Interviewer: The target is a DUF4412 domain-containing protein from Mucilaginibacter: MKKISVLAIALLSGISVFAQKYVPKIDAGTQMGYTISMNGEKINFLLNVNSIADSVKMTWEVSKYGTGTYVMAAKSLEDGKKMFMQAPQPDEVTKLSDAETMAFISKTAFKSMAKSQTMEFDDLTYTVTKAETSPIKIDNKELDVVHAISADGKNEMWILNNPDFPLICKTKNGTLGADLTLNYIR

The starting design is a 68-residue minibinder: SLLEFFQALFKAIFALLKALIRALDKREDKDDDLSEEEEEEIARLRKEIREASEKYWEEYEKLKKEEQ

Predicted starting complex, target first:
Amino acid sequence: MKKISVLAIALLSGISVFAQKYVPKIDAGTQMGYTISMNGEKINFLLNVNSIADSVKMTWEVSKYGTGTYVMAAKSLEDGKKMFMQAPQPDEVTKLSDAETMAFISKTAFKSMAKSQTMEFDDLTYTVTKAETSPIKIDNKELDVVHAISADGKNEMWILNNPDFPLICKTKNGTLGADLTLNYIR
Amino acid sequence: SLLEFFQALFKAIFALLKALIRALDKREDKDDDLSEEEEEEIARLRKEIREASEKYWEEYEKLKKEEQ
């Protein structure tokens, strides 16, 4: 737990002219490069958004393992309750359930953070926090993210401040003991 | 406890995936000689990843049915 100095908080809140933070657009053709870390081991995980229509279709790629496709229903992006955690199989189309998302929290969970400073996701209650952390930068631009922490303090998420596509940009010490880090988005 | 079960299964899948990637990286470095033992190891790792993932899915579906 960091006891953040009043001066540091005041500096962050008082620099409005430099408060322009980056909110990337998420469209067909968008590519998100992640690192999944567990026990000091790392796997790079690439998602390409193929289409955004009745469903969000994404190609996943893990170098040397393979590629495949996720299909995330529009209902899941609206109201999904948890992230899909099953290892995908190469050369298959993996259709997520209506309760499952990939790479995003639901719009409903995002609205709850904006309205009440809390959300329910992955069977946890998260509370929005202003605890000081290092900025997340893509191409030397600081991402505009909402930082939330679970009630027991063991799970943290950093969510892109994009109400239409609330991308998960970072997780820390999640329920599965695996950290997710967004390295780039193009 | 259900959470602990899925955590353990996820860890196993992640470890198997890392092992497969390392085996394939090692083969790329020795591109001249394809041994049957190396091909069998890669095939075994792919099979174990599929089986572990199918077990994860099977247990998840059981939980969904019990909630109905």
């Amino acid at each position: 737990m960091k006891k953040i100095s009043v001066l540091a908080i005041a500096l962050l809140s008082g620099i409005s002219v430099f408060a322009q933070k980056y909110v990337p657009k998420i469209d067909a053709g968008t590519q998100m490069g992640y690192t999944i870390s567990m026990n000091g081991e790392k796997i790079n995980f690439l998602l390409n958004v193929n289409s955004i229509a009745d469903s969000v279709k994404m190609t996943w790629e893990v170098s040397k393992y393979g590629t495949g496709t996720y299909v995330m229903a529009a209902k899941s992006l609206e109201d999904g309750k948890k992230m899909f955690m099953q290892a995908p199989q190469p050369d298959e189309v993996t259709k997520l359930s209506d309760a499952e998302t990939m790479a995003f929290i639901s719009k409903t969970a995002f609205k709850s953070m904006a309205k009440s400073q809390t959300m329910e996701f992955d069977d946890l209650t998260y509370t929005v926090t202003k605890a000081e952390t290092s900025p997340i930068k893509i191409d030397n631009k600081e991402l505009d993210v909402v930082h939330a922490i679970s009630a027991d303090g063991k799970n943290e998420m950093w969510i892109l401040n994009n109400p239409d596509f609330p991308l998960i940009c970072k997780t820390k010490n999640g329920t599965l003991g695996a950290d997710l880090t967004l390295n780039y988005i193009r | 406890s259900l959470l602990e079960f899925f955590q353990a299964l996820f860890k196993a899948i992640f470890a198997l995936l890392k092992a497969l990637i390392r085996a394939l990286d090692k083969r790329e470095d020795k591109d001249d000689d394809l041994s049957e033992e190396e091909e069998e190891e890669i095939a075994r790792l792919r099979k174990e990843i599929r089986e572990a993932s199918e077990k994860y899915w099977e247990e998840y579906e059981k939980l969904k049915k019990e909630e109905q």

Every structure and every effect on binding discussed here is computed, not measured.

What does F14V/E28Y/Y56S do to the binder?

Designer: Predicted binding is greatly reduced. In the starting design, F14 lies against target I36, M38, E41 and I43, E28 pairs with target K64, and Y56 touches target Q86. The mutant cannot be placed reliably. Losing two aromatic rings may be responsible, but no mutation is isolated.

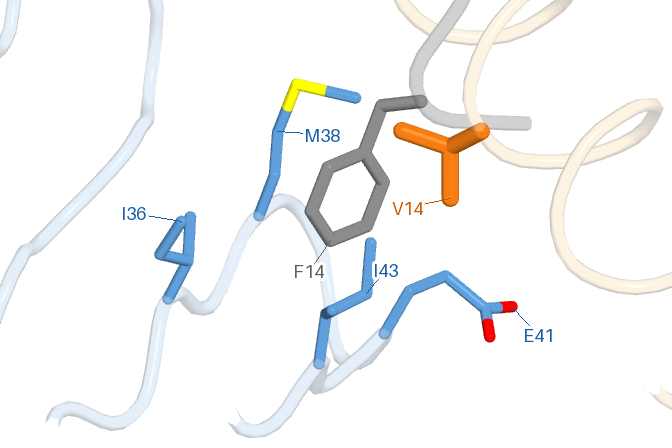
Binder F14V beside target I36, M38, E41 and I43, with the old side chain gray, the new one orange and target residues blue. Dashes in these pictures mark polar contacts in a single prediction; the text follows the consensus of the predictions, so the two can differ.

Interviewer: What about K64R on the starting binder?

Designer: It scores above the start and becomes the incumbent. The lysine only grazes target S97, whereas arginine forms a salt bridge with target E100, probably helped by its longer reach.

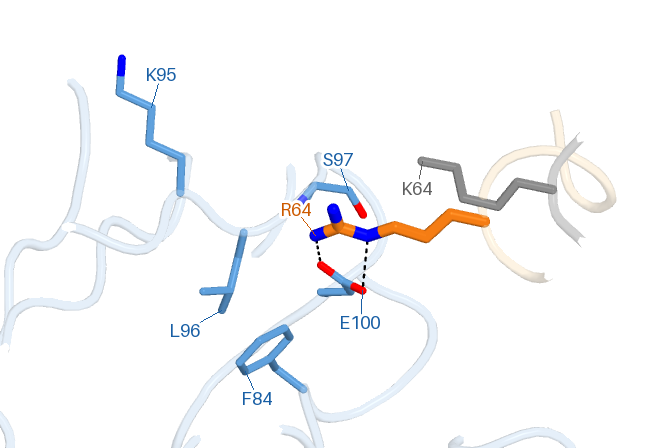
Binder K64R near target F84, S97 and E100.

Interviewer: And adding L17E?

Designer: Computed binding goes down sharply. L17 rests against target I43 and Y65, and with glutamate no dependable complex emerges. Burying a charge against that hydrophobic patch is the likely cost.

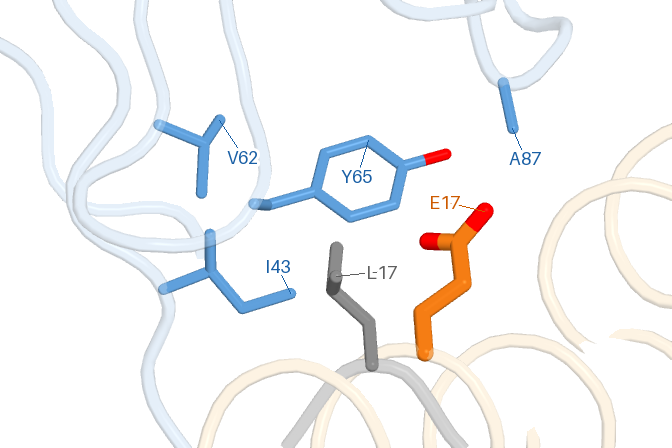
Binder L17E with target I43, V62, Y65 and A87.

Interviewer: How does Q7R/W57N/L63F fare?

Designer: It outperforms the incumbent in silico, so all three mutations carry forward. W57 lies on target F84 and Q86; asparagine keeps Q86 and hydrogen-bonds to the target's A87 backbone. Neighboring Y56 gains a bond to the target's M85 backbone, suggesting a closer fit along this loop. R7 still touches target L176 but loses glutamine's bond to target T175, and position 63 has no stable contact either way. The credit belongs to the combination.

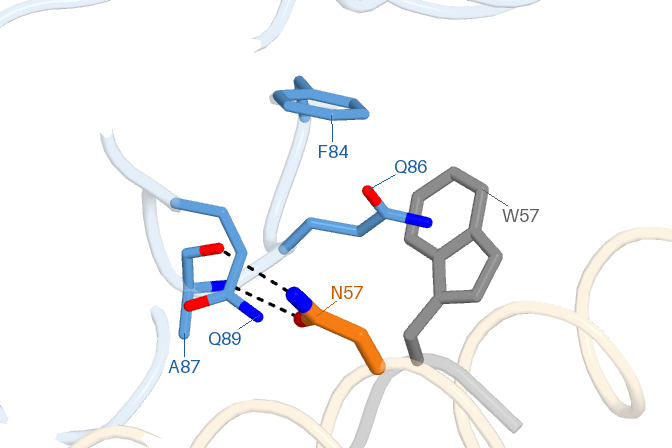
Binder W57N with target F84, Q86, A87 and Q89.

Interviewer: What comes of F6L/Y60M?

Designer: Predicted binding is improved, making this the incumbent. Methionine gives up tyrosine's hydrogen bonds to target M85 and E100, but its flexible side chain still fits against target M85 and Q86. Position 6 loses a marginal touch on target L176. Elsewhere, R7 bonds to the target's T175 backbone, F10 reaches target A178, and Y56 reaches target L176. These indirect gains may explain the result, though neither mutation is tested alone.

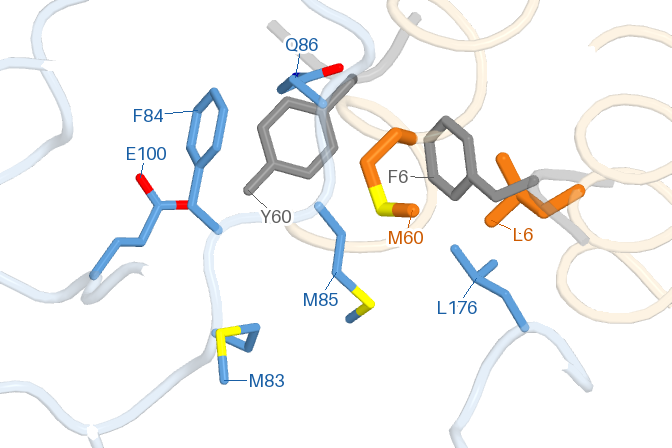
Binder Y60M and F6L with target M85, Q86, E100 and L176.

Interviewer: What happens with S53H/Y56E?

Designer: The predicted effect is negative. Histidine reaches farther than serine, hydrogen-bonding to target Y65 and P88. But E56 loses tyrosine's bond to target M85 and its packing on target M85, A87 and L176, keeping Q86 and bonding to the A87 backbone instead. Binder R46 also loses its bonds to the target's K64 and Y65 backbone. The losses apparently outweigh the gains.

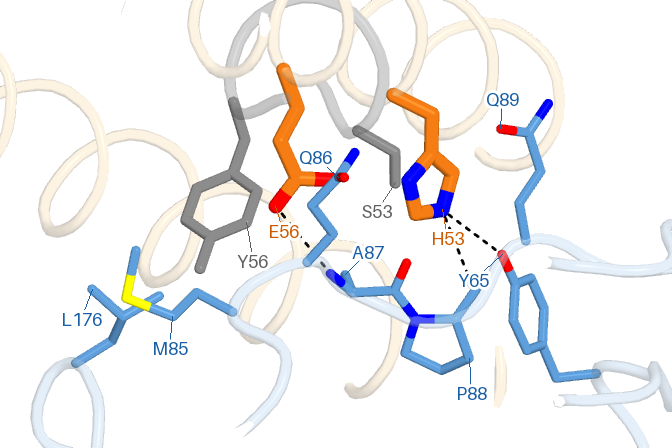
Binder Y56E and S53H with target Y65, M85, A87, P88 and L176.

Interviewer: And S53H/Y56E/E67Q?

Designer: That scores below the incumbent too. E67 forms a salt bridge with target K82 but sits near the negative target D123. Glutamine removes the like-charge pairing and hydrogen-bonds to that lysine. H53 leans on target A87 and Q89, while the losses at binder positions 56 and 46 recur.

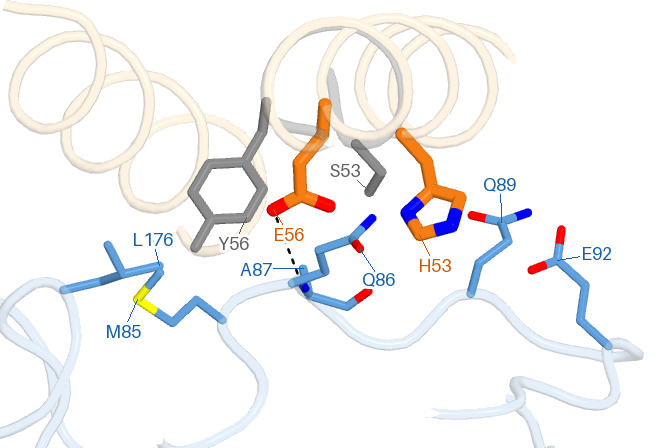
Binder Y56E and S53H with target M85, Q86, A87, Q89 and L176.

Interviewer: What does K18V/E28Y do?

Designer: Predicted binding is essentially unchanged, and the incumbent stays. Valine keeps lysine's contacts with target E41 and I43 but loses its bond to the target's K42 backbone. Y28 only brushes target K64, where glutamate makes a salt bridge. Both polar links therefore look dispensable, which points toward F14V or Y56S in the first round.

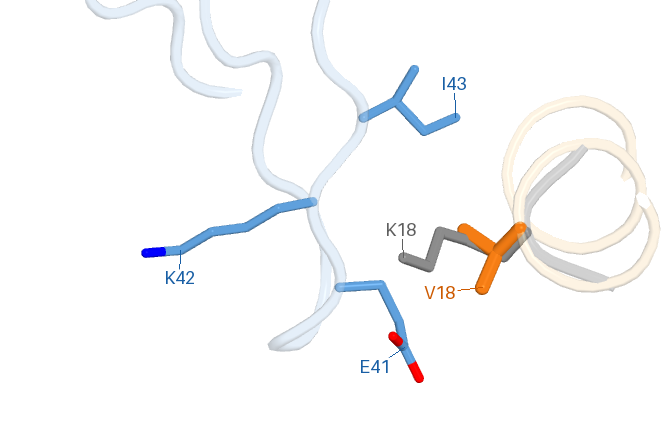
Binder K18V beside target E41, K42 and I43.

Interviewer: How about F14L/N57H/R64A?

Designer: It underperforms badly in silico, with no trustworthy placement. In the incumbent, F14 covers the target strands around I36, M38 and I43, while N57 and R64 bond to the target backbone at A87 and M83, respectively. Leucine may be too small to replace the ring, but three contact points change together.

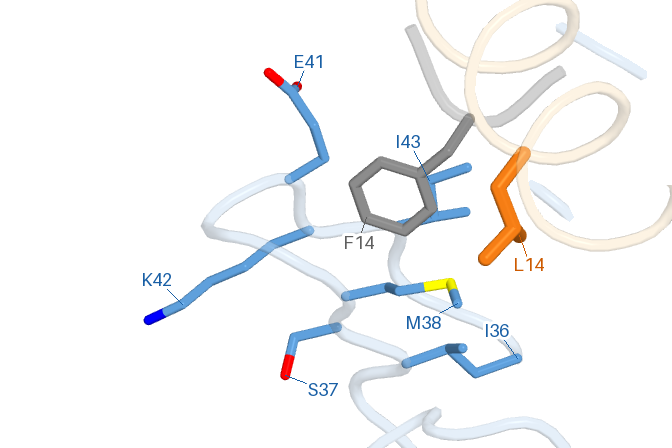
Binder F14L with target I36, M38, E41 and I43.

Interviewer: What does Y56E do by itself?

Designer: Computed binding goes down steeply. Glutamate touches target Q86 and bonds to the target's A87 backbone, but abandons target M85 and L176, and binder N57 loses its own backbone bond. A short, charged side chain seems unable to replace a ring that spans those hydrophobic residues. The milder losses with S53H suggest that histidine partly compensates.

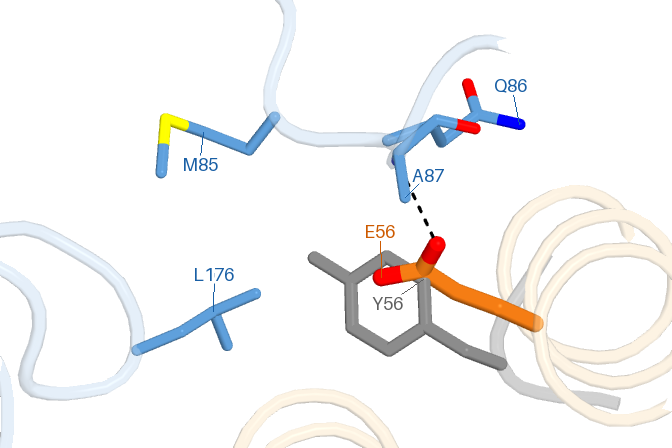
Binder Y56E with target M85, Q86, A87 and L176.

Interviewer: And in the combination K18L/D25E/Y56E?

Designer: The predicted effect is strongly negative. E56 retains only target Q86. L18 keeps lysine's packing without its backbone bond, and E25 touches target K64 without aspartate's salt bridge. Y56E alone could account for a drop this large, so the other two are hard to judge.

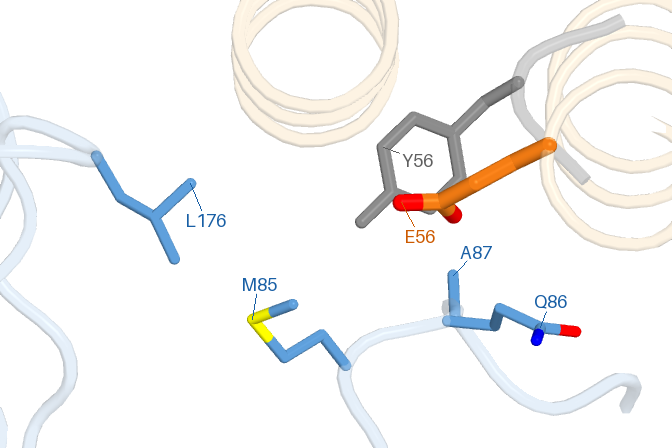
Binder Y56E beside target M85, Q86, A87 and L176.

Interviewer: Where does E48Q/Y56E/E67Q land?

Designer: It scores below the incumbent, though by less than Y56E alone. E56 trades tyrosine's contacts for a bond to the target's A87 backbone. Position 48 has no lasting contact before or after, and Q67 only skims target K82 and D123. Removing negative charge may soften the loss, but the contacts don't establish that.

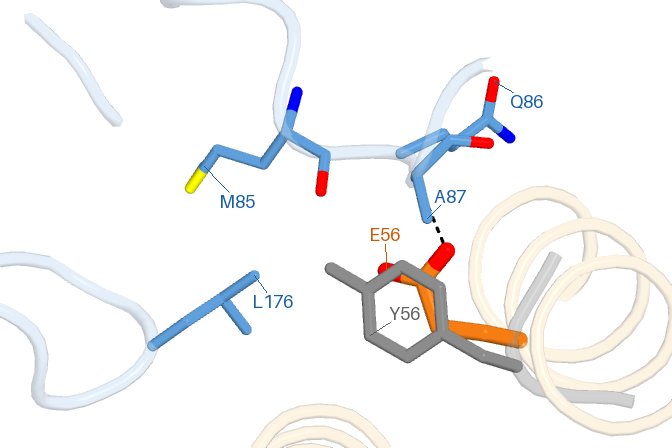
Binder Y56E near target M85, Q86, A87 and L176.

Interviewer: What follows from L17V/D25S/S53W?

Designer: Predicted binding is severely reduced, and the binder's position becomes uncertain. Valine shortens the side chain facing target I43 and Y65, serine removes the charge paired with target K64, and tryptophan adds bulk where serine hardly meets target A87 and Q89. Any of these could contribute.

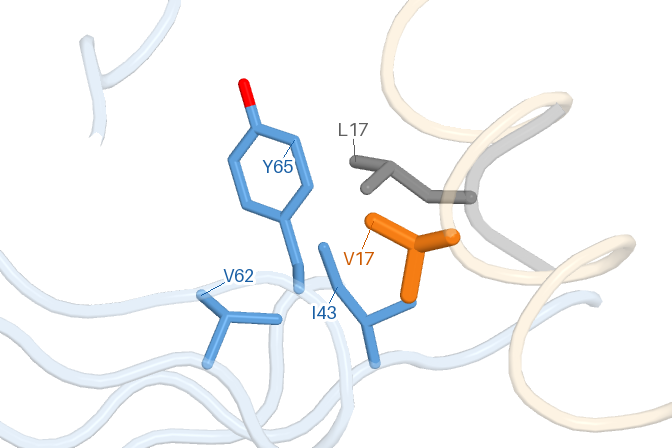
Binder L17V with target I43, V62 and Y65.

Interviewer: And E54K/Y56E?

Designer: It scores far below the incumbent. Position 54 merely loses a faint contact with target Q89. E56 again lets go of target M85 and L176, and binder R46, N57 and R64 each lose a bond to the target backbone. A nearby positive charge evidently offers no rescue.

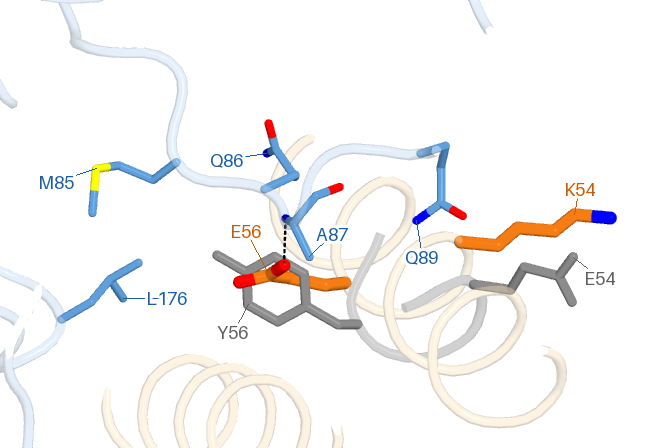
Binder Y56E and E54K with target M85, Q86, Q89 and L176.

Interviewer: How does L17A/Y56M/E67Q compare?

Designer: Computed binding goes down a long way. Alanine keeps leucine's contact with target Y65 but no longer reaches target I43. Methionine only grazes the residues that tyrosine covers, and Q67 loses the salt bridge to target K82. Hydrophobicity alone may not suffice at position 56, although the accompanying mutations cloud that inference.

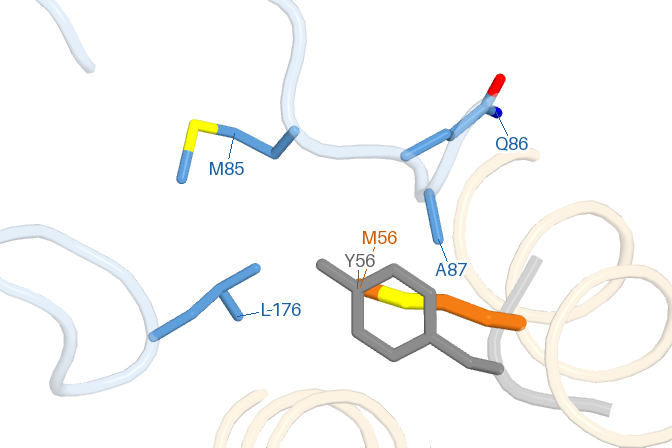
Binder Y56M with target M85, Q86, A87 and L176.

Interviewer: What about L24V/Y56E?

Designer: It underperforms the incumbent by a wide margin in silico. Valine, like leucine, rests on target K64, and binder I21 and E28 gain packing there. E56 again lacks tyrosine's hold on target M85 and L176, the likelier cause.

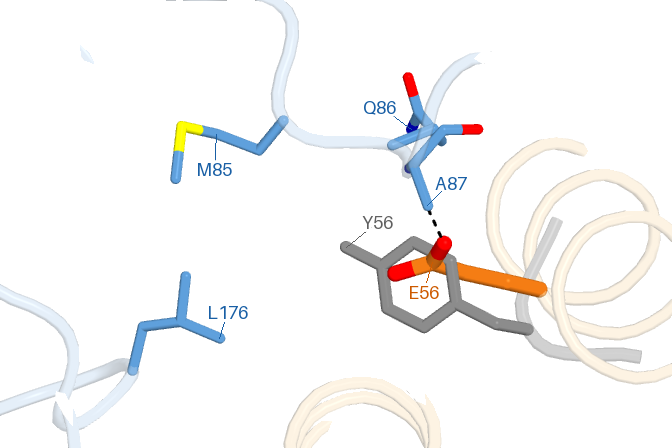
Binder Y56E alongside target M85, Q86, A87 and L176.

Interviewer: Which design is best overall?

Designer: The incumbent from round five, carrying F6L/Q7R/W57N/Y60M/L63F/K64R, which scores far above the start: SLLEFLRALFKAIFALLKALIRALDKREDKDDDLSEEEEEEIARLRKEIREASEKYNEEMEKFRKEEQ

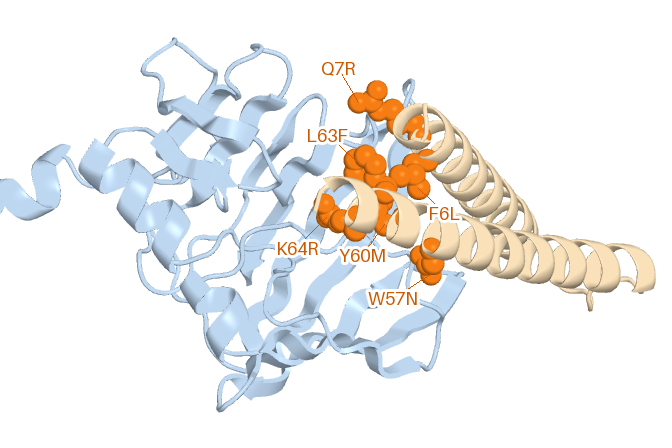
The final complex, with the target pale blue, the binder pale orange and side chains that differ from the start as orange spheres.

Interviewer: So what does this target want from a binder?

Designer: The predictions favor large hydrophobic side chains on both helices. On the first, F10 meets target M38, L176 and A178, F14 covers the strands around target I36 and I43, and L17 spans target I43 and Y65. On the second, Y56 lays its ring across target M85 and L176 while hydrogen-bonding to backbone. Single mutations support L17 and Y56; the case for F14 rests on combinations, and that for F10 on contacts alone.

Around this core, the favored design offers hydrogen-bond donors to the target backbone through R7, R46, N57 and R64, with flexible M60 against target M85 and Q86. R64 ends up bonding to target M83, so its earlier salt bridge is not a fixed feature. Acidic D25 and E67 pair with target lysines, though neither is tested alone, while K18 and E28 tolerate joint replacement.

The predictions argue against glutamate at binder positions 17 and 56 and, less certainly, against smaller side chains at 14, 17 or 56. None of the accompanying mutations tried makes up for losing Y56.